Q: The target is a KANL3/Tex30 alpha/beta hydrolase-like domain-containing protein from Streptomyces.

Target sequence: MIAGGRSAGARVACRTAGELGAAAVLALSFPLHPPGKPEKSRADELLGAGVPTLVVQGGNDPFGRPAEFPADGAYELVEIPFGDHSFAVPKRADIGQDEAVKRITDAVARWAGMLGA

Starting nanobody, numbered sequentially: EVQLVESGGGLVKPGGSLRLSCAASGFPFSTYTMAWFRQAPGKEREFVSAIQVFGGTTYVDSVKGRFTISRDNAKNSLYLQMNSLRAEDTAVYYCAAKSFLDTGRGSYQYWGQGTLVTVSS

The predicted pose of the binder on its target:
């Protein structure tokens, strides 16, 4: 079983994965900190999930950009370039909205396939 | 059988460059976190750099900006580009691998035999 969620739901999935016996966690737009308050980090919830974890994160997410995430290898992180907290991309971005969605679904499919392997 | 075979080590002057390679076989390379460790004479083996399945990289502070880790999943190969080499970089460099399923930090399952890098005038 994979526990997953977006935003606040991603935090819940990370905090509850062990008690639920989840085999893995999918975290979409993990809200690492409130916008403008990086010192109020929730990184411990992500690092504490204790199972294989995939974070899919927008490159412009004000709740935490990919570079702000701990780089210790406890989870996999996939950046959606230019994506905000809802994975919306600006019209002048190098990728379009359809490509951003495709990158999300491709990453999740690859990750899920590796879990079954 | 799993094999990790390092190459590219040698003698280089301070400020020089070397590129290390690690050829992997016997496991599904593209689903493994790959890393470089090094061990200087008389010291414990230390972490140098890692690259995750989806491309995330980490470096020990002493090599940031000088070393670049990369991987080529089509060739089952791991690389370390080492620039601006210093005497303290002298060590045997080891390739290591762990499955993305292994969430333990610093716990690597497979190891190579190492390649010697000597930085000396």
């Amino acid at each position: 079983m994979i526990a997953g969620g977006r935003s606040a739901g991603a935090r819940v999935a990370c905090r509850t994965a062990g008690e639920l016996g989840a085999a893995a966690v999918l975290a979409l737009s993990f809200p690492l900190h409130p916008p403008g308050k990086p010192e109020k980090s929730r990184a411990d919830e992500l690092l504490g999930a204790g199972v294989p974890t995939l974070v899919v994160q927008g490159g412009n997410d004000p709740f935490g950009r990919p570079a702000e995430f701990p780089a210790d290898g406890a989870y996999e992180l996939v950046e959606i370039p230019f994506g905000d907290h809802s994975f919306a991309v600006p019209k002048r971005a190098d990728i379009g909205q359809d490509e951003a969605v495709k990158r999300i679904t491709d990453a999740v499919a690859r990750w899920a396939g590796m879990l079954g392997a | 059988e799993v094999q990790l075979v390092e190459s590219g080590g040698g003698l280089v002057k301070p400020g020089g460059s070397l590129r290390l390679s690690c050829a992997a076989s016997g496991f599904p390379f593209s689903t493994y976190t790959m890393a470089w460790f090094r061990q200087a004479p008389g010291k414990e083996r230390e972490f140098v750099s890692a690259i995750q399945v989806f491309g995330g990289t980490t470096y020990v502070d002493s090599v940031k900006g000088r070393f670049t880790i990369s991987r080529d999943n089509a060739k089952n190969s791991l690389y370390l580009q080492m620039n601006s080499l210093r005497a303290e970089d002298t060590a045997v460099y080891y390739c290591a691998a762990k499955s993305f399923l292994d969430t333990g930090r610093g716990s690597y399952q497979y190891w190579g035999q190492g390649t010697l890098v000597t930085v000396s005038s």

A: Every structure and binding outcome here is computed, not measured.

Q: What should I anticipate from G56Y with K98R in the binder?

A: A predicted improvement. Neither original residue has a steady contact. In CDR2, Y56 hydrogen-bonds to the backbone of target P66 and A67 and lies against P66 and L77. In CDR3, R98 bonds to the target's G73 backbone and touches A74. Either substitution may be responsible, and both enter the incumbent, the best design so far.

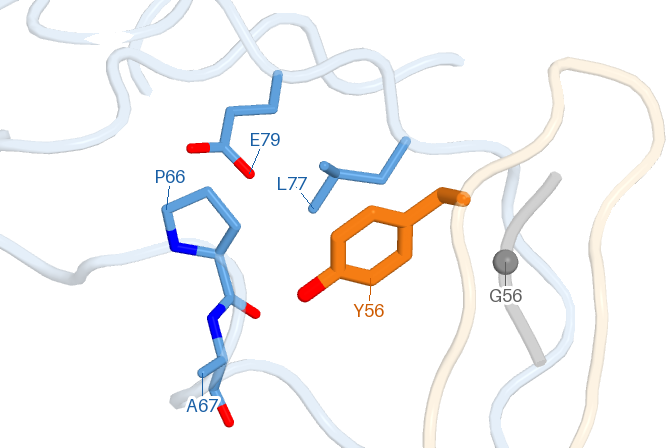
G56Y near target P66, A67, L77 and E79, with the old residue gray, the new orange and the target's blue. In every panel, a dashed line is a polar contact in that particular model; the text follows the consensus of the predictions, so the two can differ.

Q: Does R98E favour or disfavour binding?

A: It strongly disfavours predicted binding. Arginine reaches target G73 and A74, whereas the glutamate variant cannot be placed reliably. Repulsion from nearby target D72 is a plausible cause.

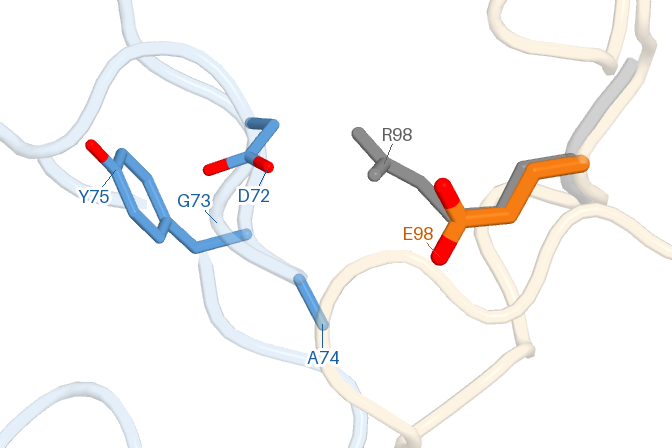
R98E with target D72, G73, A74 and Y75.

Q: Could R105K cost the binder some grip?

A: No, the modelled grip stays about the same. Arginine only grazes target L47 and D72, so little seems lost when lysine finds no lasting partner. The incumbent stays.

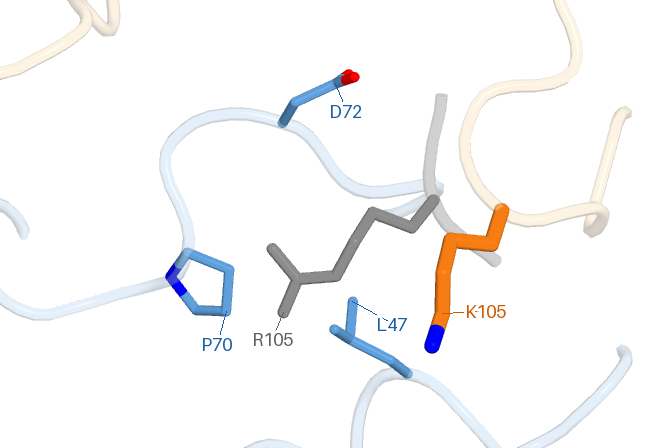
R105K with target L47, P70 and D72.

Q: True or false: L101V with R105K would cost some binding.

A: True, a loss is predicted. Leucine rests on target P52, which the shorter valine hardly reaches, and binder R98 leaves target A74. Since R105K alone is neutral, L101V is the likely cause.

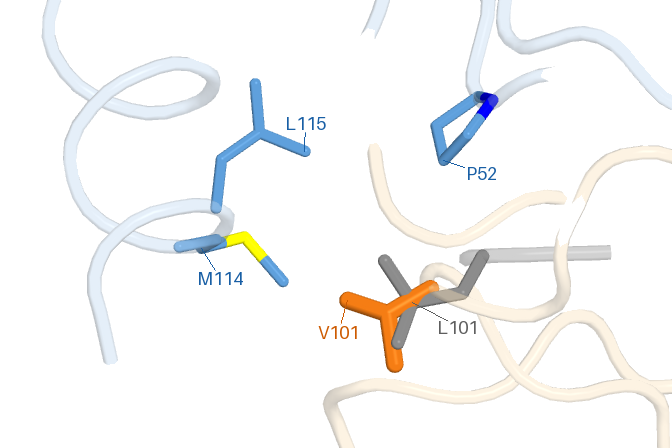
L101V with target P52, M114 and L115.

Q: Would a variant with P28T, F54L and T103P bind more weakly or more strongly?

A: Probably neither; it is predicted to roughly equal the incumbent, which stays. Binder position 28 has no steady contact either way. Leucine at 54 keeps the backbone bond to target E76 but gives up A107 and W111, while P103 keeps target G50 but not V51 or P52. The contacts don't explain why these losses are tolerated.

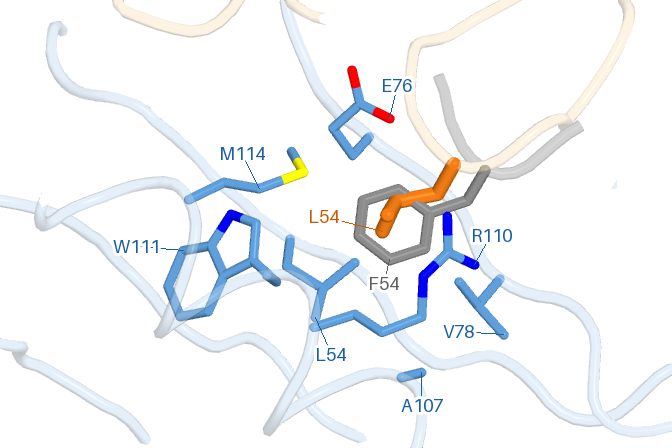
Binder F54L with target E76, V78, A107, R110, W111 and M114.

Q: True or false: G104V would favour binding.

A: False; it is predicted to disfavour it. Glycine makes a backbone-to-backbone hydrogen bond with target A74, which valine merely brushes. Binder F54 and Y56 also lose bonds to target E76 and A67, respectively. A side chain may prevent the loop's close approach.

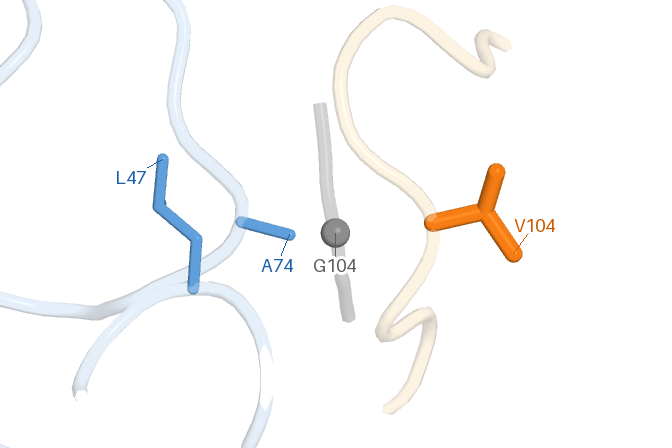
G104V with target L47 and A74.

Q: What would you expect from D102L, G104L and G106K together?

A: A decline in predicted binding. Binder positions 102 and 106 still only skim the target, while the bonds from 104 to target A74 and from F54 to target E76 vanish again. That echoes G104V, though this trial isolates no substitution.

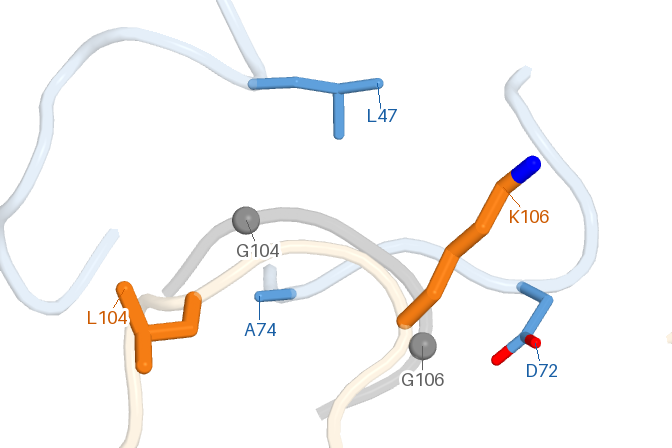
G104L and G106K with target L47, D72 and A74.

Q: Does Q52D with T58K help or hinder binding?

A: It hinders computed binding. Q52 bonds to the target backbone at Y75 and L77; aspartate keeps only the L77 bond and brings a negative charge beside target E76. K58 trades threonine's bond to the target's A71 backbone for bonds at P70 and G73. Repulsion may contribute, but the two effects aren't separated.

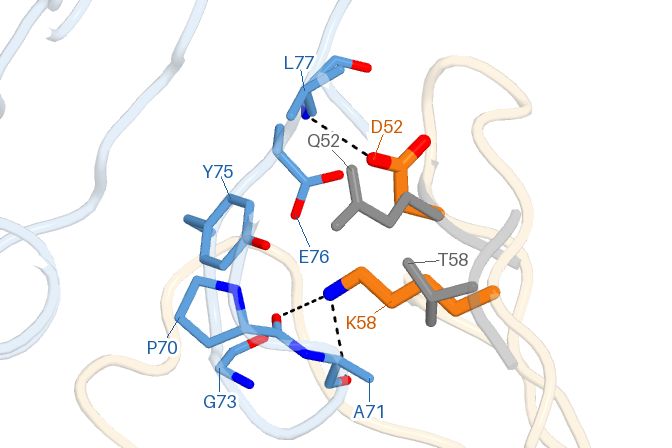
Q52D and T58K with target P70, A71, G73, Y75, E76 and L77.

Q: Could V53Y, L101Y and R105G loosen the grip?

A: Yes, the modelled grip loosens greatly. Y53 keeps target M114 but loses valine's packing and backbone bond with E76. Y101 shifts from target P52 to M114 and L115, and G105 has no steady partner. Tyrosine may be too bulky at 53, although any of these substitutions could matter.

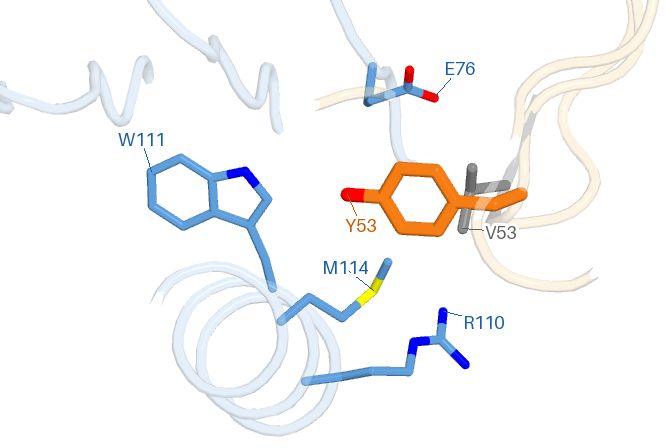
V53Y with target E76, R110, W111 and M114.

Q: True or false: G104Q would sacrifice some binding.

A: True, predicted binding drops. The backbone bonds from 104 to target A74 and from F54 to target E76 go once more. Polar glutamine behaves like valine, suggesting that glycine's small size or flexibility is what counts.

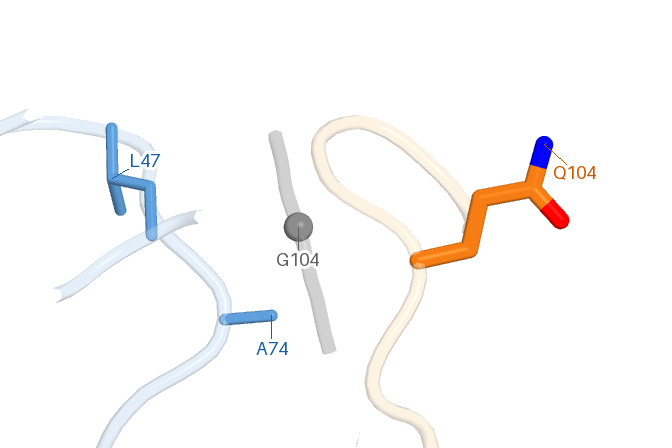
G104Q with target L47 and A74.

Q: Would F54L, L101Y and D102E make binding weaker or stronger?

A: Stronger, by prediction, and all three join the incumbent. Leucine at 54 retains target E76, V78, R110 and W111 while releasing A107 and M114. Y101 keeps target P52 and adds a hydrogen bond to the M114 backbone. E102 settles against target A74, which aspartate scarcely reaches, and binder G104 gains a backbone bond to target L47. No single substitution can take the credit.

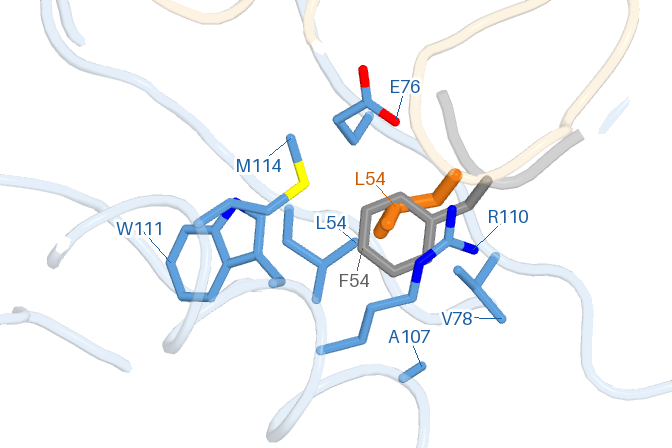
Binder F54L with target E76, V78, A107, R110, W111 and M114.

Q: True or false: Y56G, T103V and R105P would improve on this incumbent.

A: False; predicted binding falls sharply. G56 loses tyrosine's bonds to target P66 and A67, P105 loses arginine's contact with target L47, and binder G104 no longer bonds to L47. V103 adds contact with target P52, seemingly without compensating.

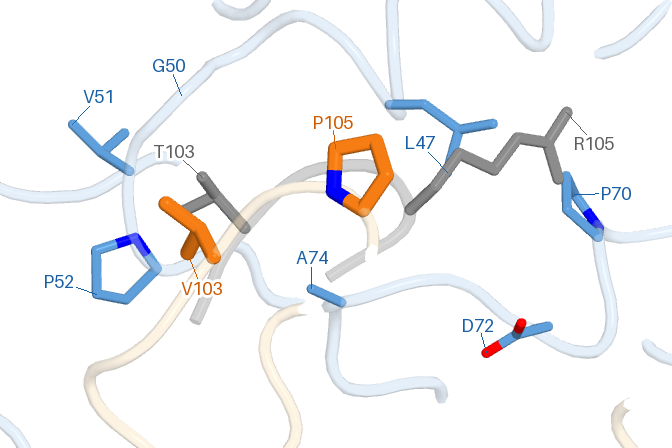
T103V and R105P with target L47, G50, V51 and P52.

Q: What do you anticipate from just Y56G and R105P?

A: A large predicted decline again, so the loss doesn't require T103V. The same tyrosine and arginine contacts disappear, along with G104's bonds to target L47 and A74. Proline may distort CDR3, but its effect can't be separated from removing the tyrosine.

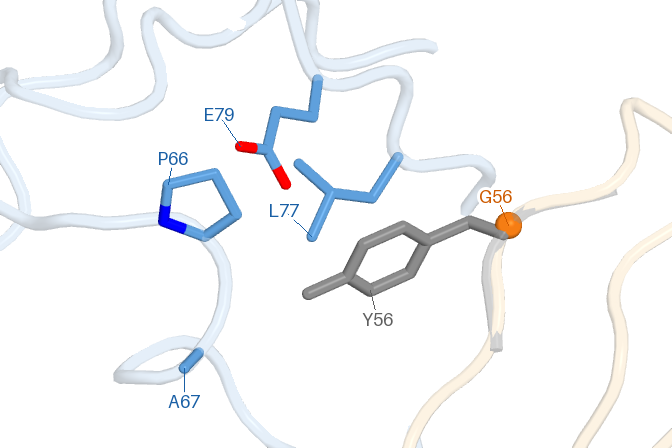
Y56G with target P66, A67, L77 and E79.

Q: Does binder L54Y with E102M favour or disfavour binding?

A: It heavily disfavours modelled binding. Y54 loses leucine's backbone bond to target E76 and contact with W111, while M102 only grazes target A74. Binder R98 also loses a salt bridge to target D72. Either substitution could be unsettling the fit.

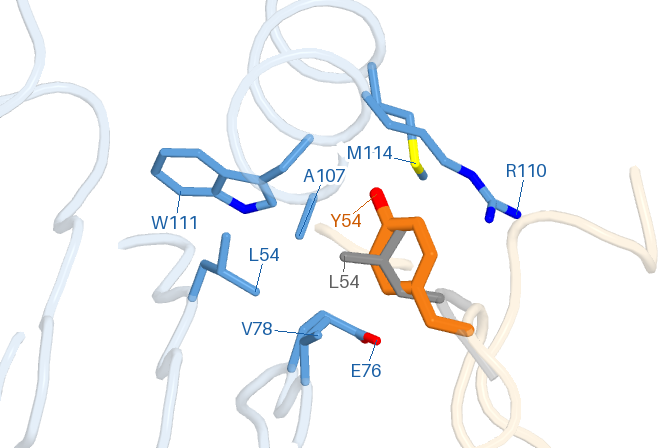
Binder L54Y with target E76, V78, R110, W111 and M114.

Q: Could Y56R weaken the hold?

A: No, the expected hold is much as before. Arginine gives up target P66 and A67 but keeps L77 and hydrogen-bonds to Y75, apparently a fair exchange. The incumbent retains Y56.

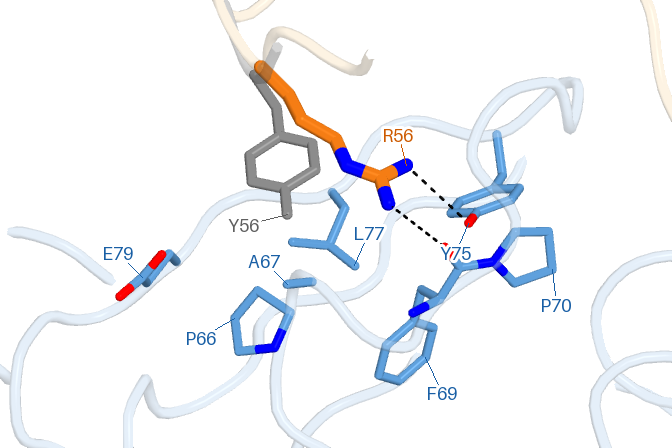
Y56R with target P66, A67, Y75 and L77.

Q: True or false: T33S would cost some binding.

A: False; it gains predicted binding and joins the incumbent. Both residues at this CDR1 position only brush target E76, and binder G104 loses its bond to target L47, so the contacts don't explain the gain.

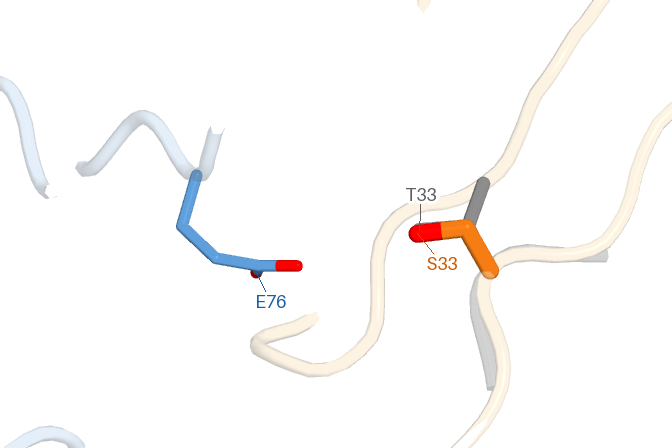
T33S with target E76.

Q: Would Y59D with F100R bind more weakly or more strongly?

A: Far more weakly, the prediction says. F100 nestles against target E76, W111, M114 and L115. Arginine keeps only M114 of these, though it bonds to the backbone there and at A117. D59 loses a faint contact with target A71. A charge probably suits F100's largely hydrophobic patch poorly, but Y59D may share the blame.

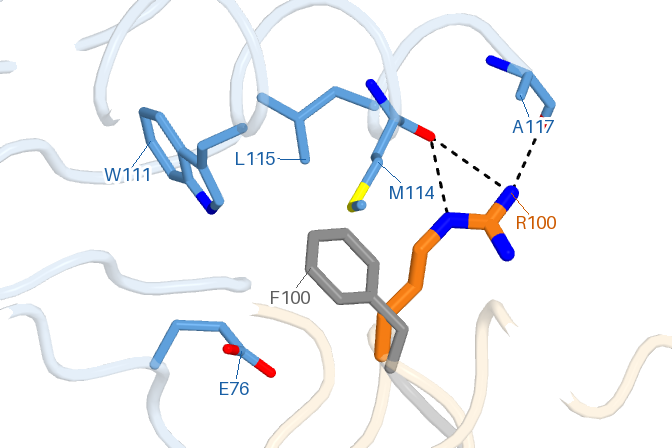
F100R with target E76, W111, M114, L115 and A117.

Q: Which design is best overall?

A: The incumbent carrying T33S, F54L, G56Y, K98R, L101Y and D102E. It is predicted to bind far better than the start, with a confidently modelled interface.

Final sequence: EVQLVESGGGLVKPGGSLRLSCAASGFPFSTYSMAWFRQAPGKEREFVSAIQVLGYTTYVDSVKGRFTISRDNAKNSLYLQMNSLRAEDTAVYYCAARSFYETGRGSYQYWGQGTLVTVSS

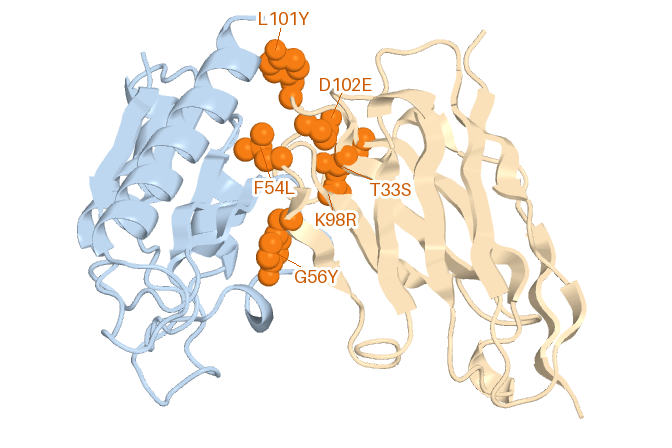
The final complex, with the target pale blue, the binder pale orange and side chains that differ from the start as orange spheres.

Q: What does this target want from a binder?

A: The predictions favour hydrogen bonds to its exposed backbone, flanked by hydrophobic packing. In CDR2, neutral Q52, compact V53 and leucine or phenylalanine at 54 engage the target's Y75 to V78 stretch. Position 56 suits a large side chain that can hydrogen-bond, such as tyrosine or arginine.

In CDR3, they favour R98 beside target D72, aromatic F100 against target W111, M114 and L115, and G104 bonded to target A74. Binder Y101 and E102 do well together with leucine at 54, and serine beats threonine at 33 for unclear reasons.

They argue against glutamate at 98, a side chain at 104 and probably valine at 101. From combined substitutions only, they also caution against aspartate at 52, tyrosine at 53 or 54, glycine at 56, arginine at 100 and proline at 105.